# Recognition of a HicB-family antitoxin by a nanobody: a strand, a helix and a charged rim

## The surface around F36

The most distinctive residue of this site is F36, an aromatic side chain on a target strand, which the starting binder touches from several sides. The target is a HicB-family antitoxin from a Saprospiraceae bacterium; such proteins typically neutralize a partner toxin, HicA.

Target sequence: MVSQSDEILFTAHIKFDKASEMYYGYLPNLPAAQTFALNLDELYKNLNEVLNLCLEELSAEEISNAQSHFIGTALLRVKK

The binder is a nanobody, numbered sequentially along the chain shown.

Starting binder sequence: QVQLVESGGGLVQPRGSLRLSCAASGFDFSSYIVSWYRQAPGKEREMVSTIQIFNGRTNYSDSVKGRFTISRDNAKNTVYLHMNSLKPEDTAVYYCNARGGEDQPWGQGTQVTVSS

This is the structural model for those sequences.
């Protein structure tokens, strides 16, 4: 998948924690932008909120450094 | 790396109150998510409450809603668990846990015992 040239892309890592029954998300290139939620829709909303707050305190250079060239992961199936 | 030390546990009567503290030391406390967990003998560890330090967002397990309150004091790098209306089933070792991206340190725990 290729992003549009006028968009700023950030990668989020999302994990479900069984003990708390919550989703946790954080940005590896901007770890202060992390949060939790009971479902994925709220997690995306919460991540967007904390990300925007973090970006308000960053310079243009810091924002550029926090962007990611990573565009995804994939599952590969191999038959034996 | 963040180090966590719990304190404030003890023996308390039913319907009593306690305040637990989780003191953090280390780098960048404000970016962490801090949770209280508890584990009674023979039971699995369960989440009690969670707070996002940055903005104060919280969550509570159903078993403690309305009785426990989690709070933070950023000046002291400390998270509190205010426990009210305590019941015998609240007896457990209480642990605090922090999440900072992939880093998830745990405290050593503090014992809370609710009995007459």

Around F36, the target offers Y24 and M22 on strands, the Q34–T35 stretch, a helix carrying N46, E49, V50 and L53, and a charged pair, K15 and D17. The binder's I33, T50, Q52, R57 and N59 meet F36; its R99 and E102 reach the charged pair. Both the structures and the outcomes below are computed, not measured, with each mutant judged by its modelled interface.

## Strand 34–36 and the first loop

The first mutant tries I33→K/N55→Y, and predicted binding drops sharply. The incumbent's I33 lies against the target's Y24, Q34, T35 and F36, while N55 only grazes V50. The mutant yields no reliable modelled placement. Lysine probably suits this largely aromatic patch poorly because it brings a positive charge, though N55→Y may share the blame. The starting binder remains the incumbent.

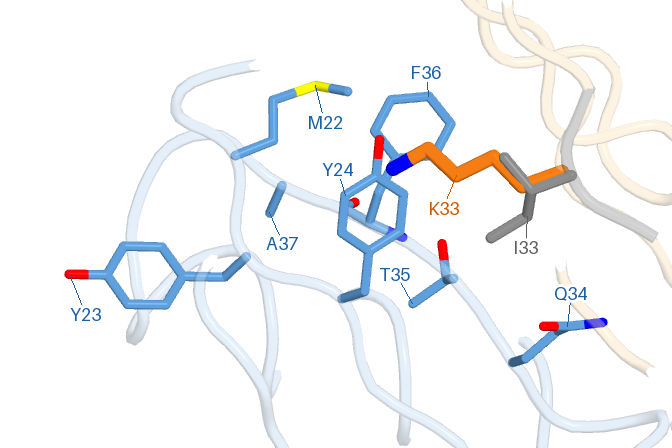
I33→K laid onto the earlier design's pose, near target residues Y24, Q34, T35 and F36; the old side chain is gray, the new one orange and the target's residues blue. Only one of the repeated predictions is pictured each time, with dashes for its possible hydrogen bonds; only those that persist from model to model count as bonds in the text.

The S31→D/T58→G mutant probably binds the target worse. D31 retains the packing against A32 and the backbone hydrogen bond to Q34, and G58 still lies at the margin of F36. Elsewhere, R57 loses its packing on F36. The contacts explain the result only partly; glycine's lack of a side chain near F36 may contribute. The incumbent stands.

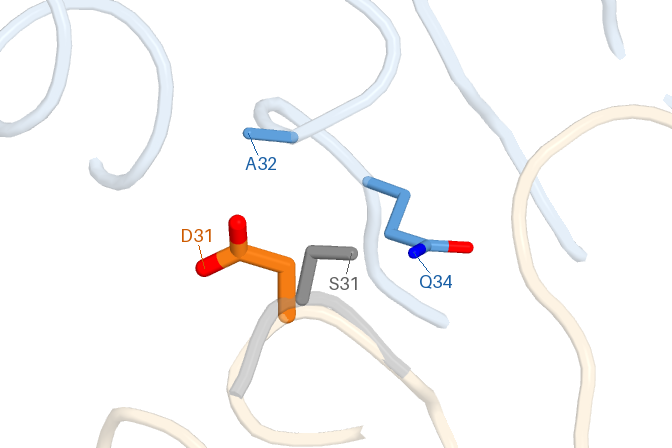
S31→D beside target residues A32 and Q34.

## The charged rim: K15, D17 and E49

If S35→Y/E102→L is made, binding is likely to be poorer. E102 of the incumbent forms a salt bridge with K15 and both hydrogen-bonds to and packs against Y26; L102 has no lasting contact. Leucine can replace neither the charge nor the hydrogen bond, a plausible reason for the decline. Y35 meanwhile packs on S20, N59 loses F36, and R99 loses its packing on D17 and comes near the like-charged K15. The two substitutions cannot be separated, and neither is kept.

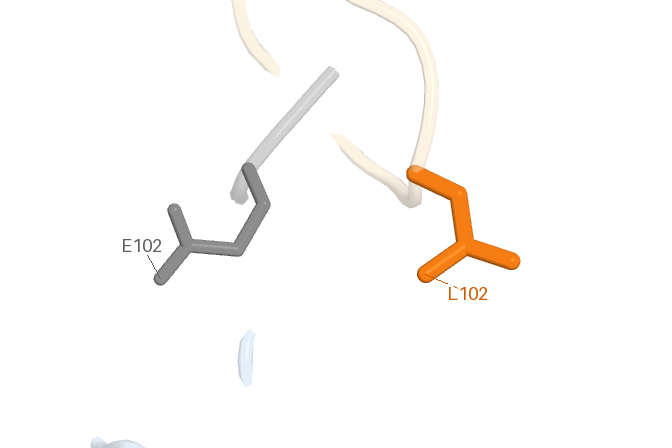
E102→L, with the old binder laid onto the new pose; no target residue is close enough to be drawn.

Checked in silico, R57→S/R99→K looks like a severe downgrade. R57 bridges to E49, hydrogen-bonds to T35 and N46, and packs on F36 and N46. R99 pairs with D17, packs on Y24 and gives a backbone hydrogen bond to Q34. No dependable placement emerges for the mutant. Serine lacks the charge to answer E49, which may matter; lysine keeps its charge, so its share is less clear. The incumbent is unchanged.

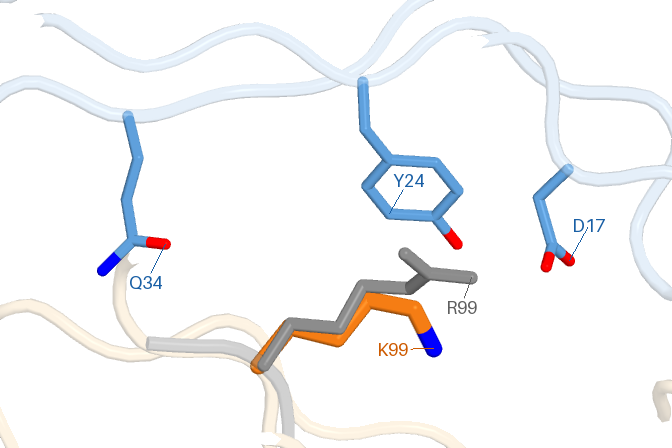
R99→K near target residues D17, Y24 and Q34.

If the binder takes on S31→A/R57→V, its engagement with the target will likely be badly impaired. The model again finds no trustworthy arrangement. Valine offers nonpolar surface but no charge for E49 and no side-chain hydrogen bond for T35 or N46, which may be why it fares poorly. A31 loses the serine hydroxyl, but the pairing clouds its role. The starting binder is still the incumbent.

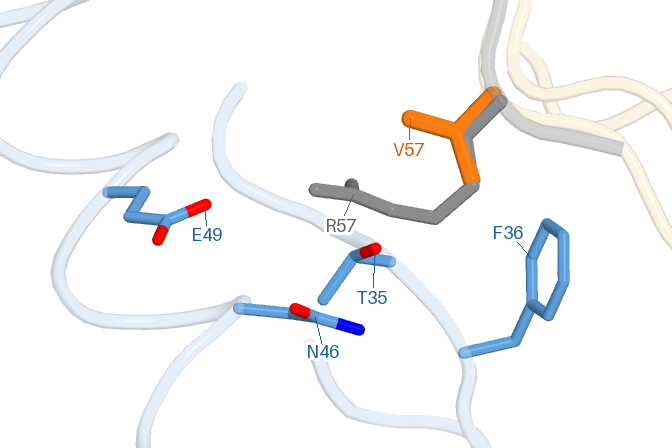
R57→V near target residues T35, F36, N46 and E49.

## The A32–F36 edge

With S31→T/Q52→N tried, predicted binding rises. T31 repeats serine's packing on A32 and its backbone hydrogen bond to Q34. N52 keeps its side-chain hydrogen bonds to the Q34 backbone and to T35, while giving up the packing on T35. F54 gains C54, but R57 loses its hydrogen bond to T35. The exchange of contacts does not clearly explain the gain; asparagine may simply preserve the needed polarity in a shorter side chain. Both substitutions carry forward, making this mutant the new incumbent.

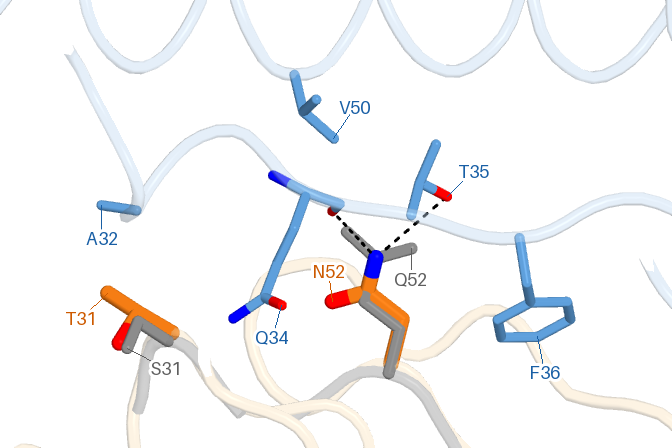
S31→T and Q52→N near target residues A32, Q34, T35 and F36.

The T31→W/I33→V/G101→W mutant probably binds the target far worse. Before the change, T31 packs on A32, I33 covers the Y24–F36 patch, and G101 gives a backbone hydrogen bond to Q34. Afterwards no placement can be trusted. Two bulky tryptophans may be hard to accommodate here, whereas valine at least stays nonpolar; the trio does not reveal which change matters most. The T31/N52 incumbent remains.

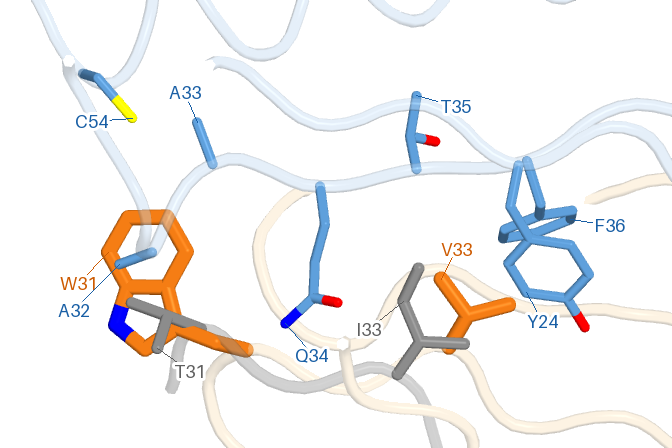
T31→W and I33→V near target residues Y24, A32, Q34 and F36.

If T31→Y/Y32→K/N59→Y is made, binding is likely to be comparable. Y31 preserves the A32 packing and backbone hydrogen bond, and K32 stays at the fringe of Q34. Y59 adds L38 to the M22 and F36 contacts of N59, and M47 gains M22, while R99 loses its backbone hydrogen bond to Q34. The larger aromatic ring plausibly explains the added reach, perhaps offset by that loss. None of the three is carried forward.

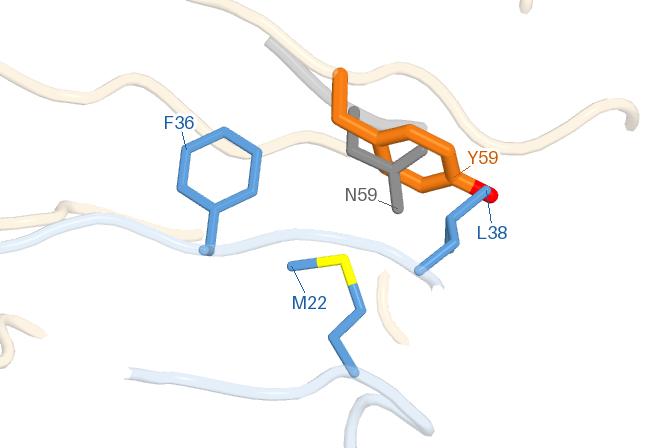
N59→Y near target residues M22, F36 and L38.

## Q34 and the third loop

Checked in silico, R99→N/G100→K looks like a serious downgrade. N99 keeps the backbone hydrogen bond to Q34 but loses the salt bridge with D17 and the packing on Y24. K100 gains P31, yet E102 loses its salt bridge with K15. Loss of arginine's charge opposite D17 is a likely contributor, though the effect of K100 is not isolated. The incumbent holds.

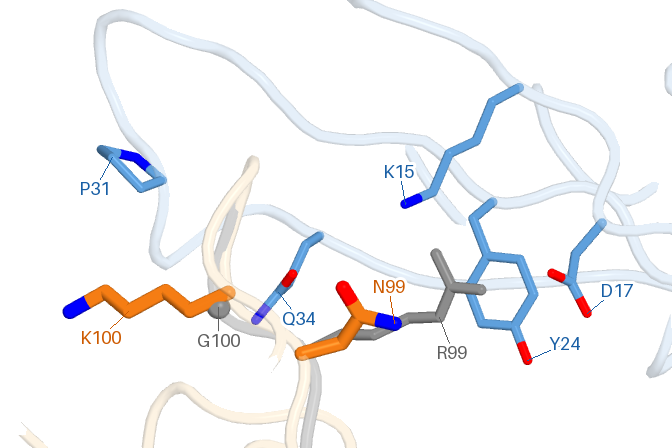
R99→N and G100→K near target residues K15, D17, Y24, P31 and Q34.

If the binder takes on G100→E/G101→D, its engagement with the target will likely be severely impaired. In the incumbent, G100 brushes Q34 and G101 gives it a backbone hydrogen bond. The mutant has no convincing modelled pose. Two new negative charges in this short stretch may be unwelcome, but the model does not distinguish their effects. Both glycines stay.

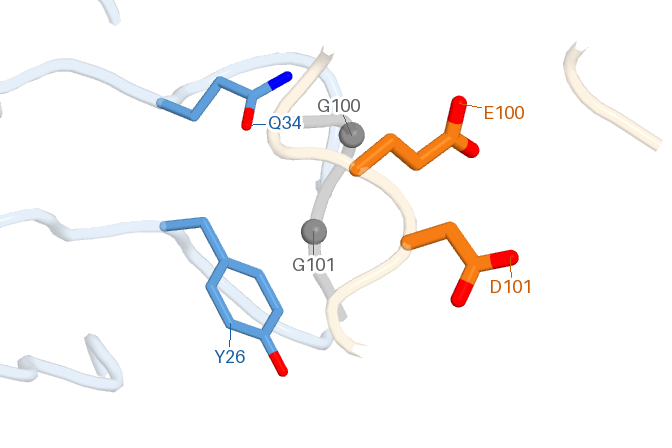
G100→E and G101→D laid onto the earlier design's pose, near target residues Y26 and Q34.

## The V50 helix and the P31 turn

With F54→L/T58→I tried, predicted binding rises. F54 packs on V50, L53 and C54; L54 keeps only V50. I58, like T58, barely reaches F36, while M47 gains a backbone-to-backbone hydrogen bond with A19. Leucine may suit V50 as a smaller nonpolar side chain, but the lost contacts leave the improvement largely unexplained. Both substitutions join T31 and N52 in the new incumbent.

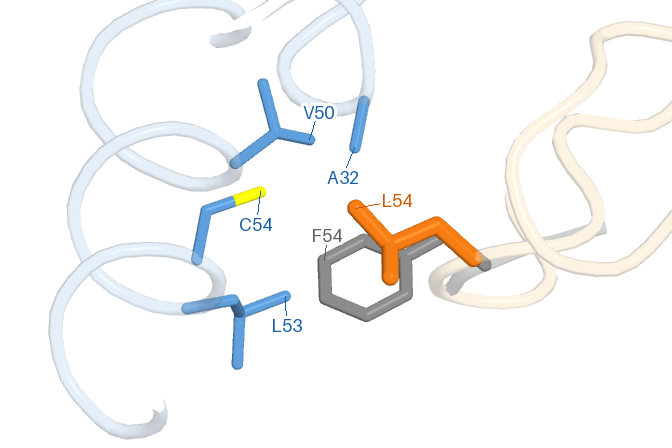
F54→L near target residues V50, L53 and C54.

The S30→R/G100→Q mutant probably binds the target about equally well. R30 is as remote from the target as S30 was. Q100 packs on P31 and Q34, where glycine had only a slight contact, but Y37 loses a hydrogen bond to D17. The new side chain's added surface may be offset by that loss. The incumbent keeps S30 and G100.

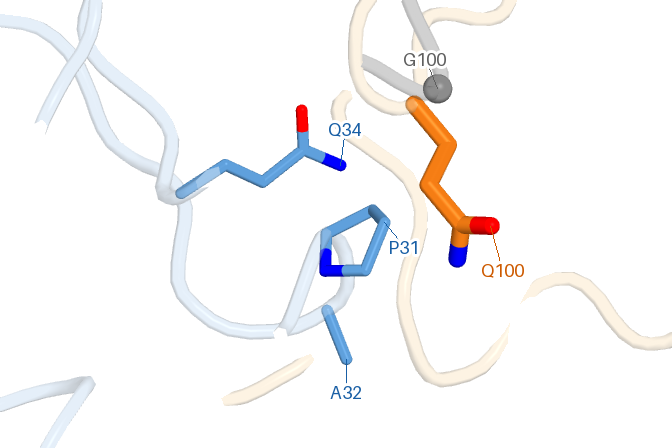
G100→Q near target residues P31, A32 and Q34.

If G100→Q/D103→F is made, binding is likely to be comparable. Q100 again packs on P31 and Q34, and neither D103 nor F103 holds a steady target contact. Y37 loses its hydrogen bond to D17, and N59 its packing on F36. Once more, glutamine's extra surface may be balanced by losses elsewhere. The incumbent is retained.

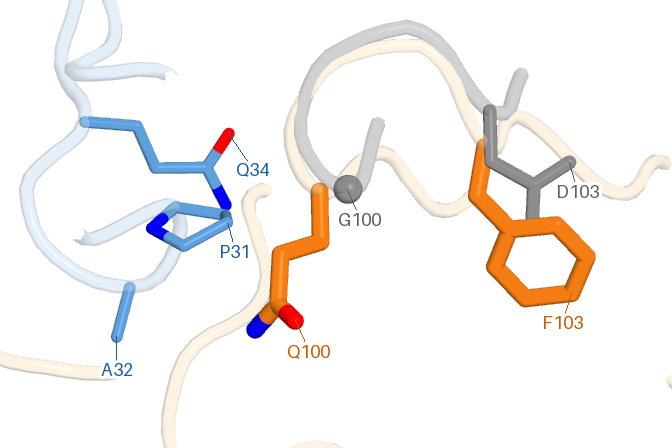
G100→Q and D103→F near target residues P31, A32 and Q34.

Checked in silico, V34→M/S35→Y/G100→Q looks like an upgrade. Q100 makes the same P31 and Q34 contacts as before, M34 has no steady contact, and Y35 only skims Y24. M47 gains M22, and G101 adds a backbone hydrogen bond to Y24. Against this, Y37 loses its hydrogen bond to D17, T50 loses M22, and R99 sits near K15. Larger side chains at 34 and 35 may act indirectly, but the contacts do not prove it. All three substitutions enter the incumbent.

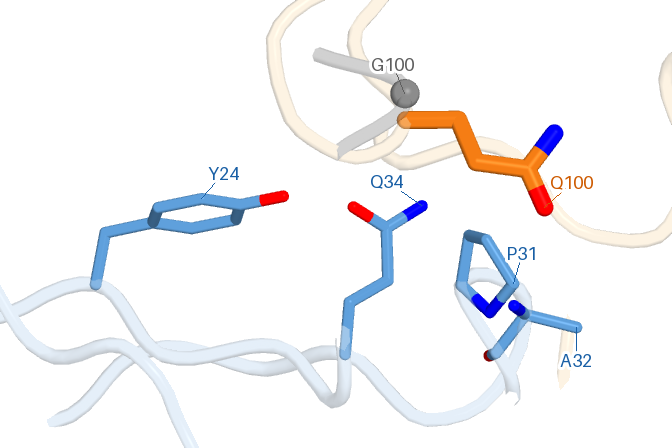
G100→Q near target residues Y24, P31, A32 and Q34.

## From V50 to Y26

If the binder takes on N52→Q/L54→F, its engagement with the target will likely be impaired. Q52 keeps the side-chain hydrogen bond to the Q34 backbone and adds T35 contacts; F54 adds L53 to V50. Q100 also gains A32, but M47 loses M22. The larger side chains may fit less comfortably, yet the added contacts do not account for the decline. N52 and L54 remain.

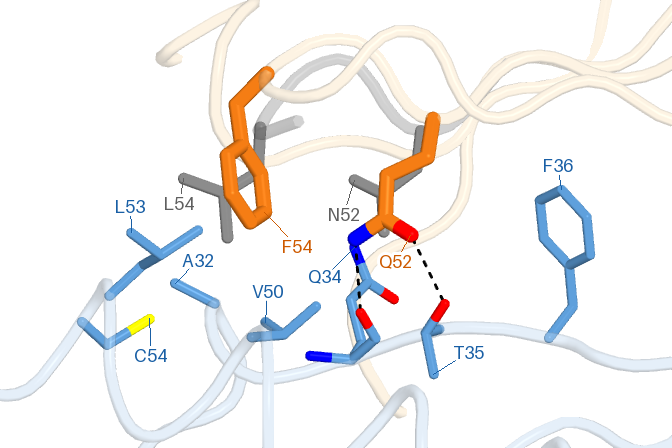
N52→Q and L54→F near target residues Q34, T35, V50 and L53.

With T50→P/G101→S tried, predicted binding holds steady. P50 still packs on F36. S101 keeps its backbone hydrogen bond to Y24 but loses the one to Q34, packing on Y26 instead. M47 loses its backbone hydrogen bond with A19, and E102 its packing on Y26. Serine's small side chain may offer partial compensation. The incumbent does not change.

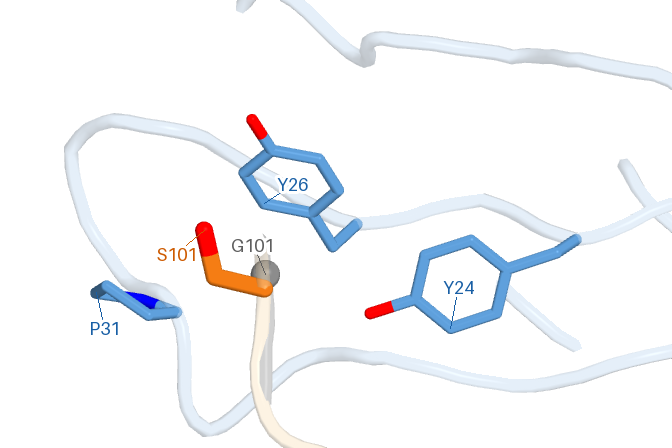
G101→S near target residues Y24, Y26 and P31.

The T31→E/G101→M mutant probably binds the target about equally well. E31 repeats T31's contacts with A32 and Q34. M101 keeps its backbone hydrogen bonds to Y24 and Q34 and packs on Y26, P28 and P31. L54 gains L53, while Q100 loses Q34 packing and E102 loses Y26 packing. Methionine's nonpolar surface may be offset by those losses. T31 and G101 stay.

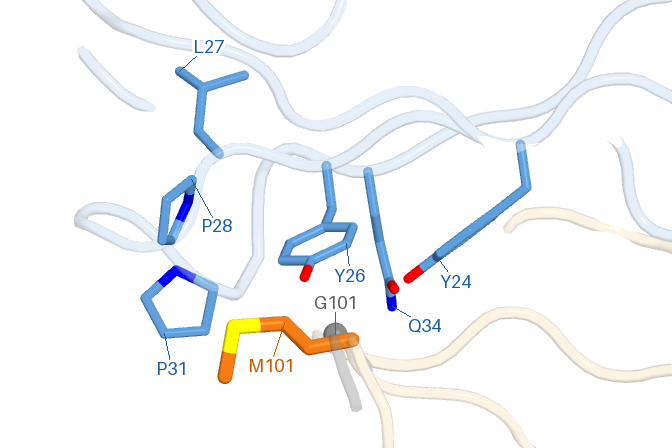
G101→M near target residues Y24, Y26, P28, P31 and Q34.

If N52→L/N55→R/Q100→N is made, binding is likely to be much poorer. L52 packs on T35 but loses the side-chain hydrogen bond to the Q34 backbone. R55 gains a salt bridge with E49, and N100 hydrogen-bonds to Q34 but no longer packs on P31; M47 loses M22. Leucine's inability to replace N52's polar contact may contribute, though three changes are entangled. The incumbent is left intact.

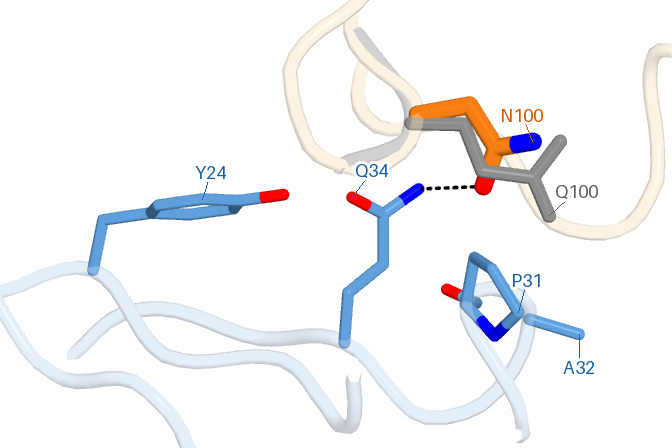
Q100→N near target residues Y24, P31, A32 and Q34.

## The assembled interface

The overall best is the mutant that brought in M34, Y35 and Q100, on top of T31, N52, L54 and I58. Its predicted binding is far better than the starting binder's, and its modelled interface is confident; real binding remains unknown.

Best binder sequence: QVQLVESGGGLVQPRGSLRLSCAASGFDFSTYIMYWYRQAPGKEREMVSTINILNGRINYSDSVKGRFTISRDNAKNTVYLHMNSLKPEDTAVYYCNARQGEDQPWGQGTQVTVSS

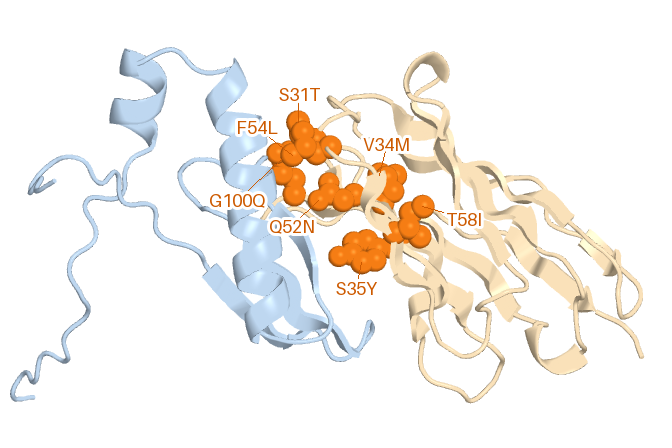
The whole final complex, with the target pale blue, the binder pale orange and the side chains that differ from the start shown as orange spheres.

## What this target asks of a binder

The predictions favor a nonpolar residue at binder position 33, against Y24 and F36. Isoleucine is the safe choice: lysine and valine both appear in failed mutants, but always with other changes. At 52, they favor asparagine, whose side chain reaches the Q34 backbone; leucine loses that link, and a return to glutamine coincides with a decline. At 54, leucine against V50 is favored over phenylalanine, although 52 and 54 were never tested alone.

Arginine belongs at 57, facing E49 and N46, and at 99, facing D17. Every replacement tried at either position accompanies a large predicted loss, including lysine at 99, so charge alone may not suffice. E102 is worth keeping for Y26; its K15 salt bridge is absent from the best model.

Position 31 tolerates threonine, tyrosine or glutamate in some combinations, largely through a backbone contact to Q34. At 100, glutamine is acceptable and part of one gain, but not a proven improvement by itself. Position 101 accepts glycine, serine or methionine; acidic residues at 100 and 101 together, or tryptophan at 101 alongside other changes, are best avoided. Above all, the predictions favor well-matched polarity and charge over simply adding contacts.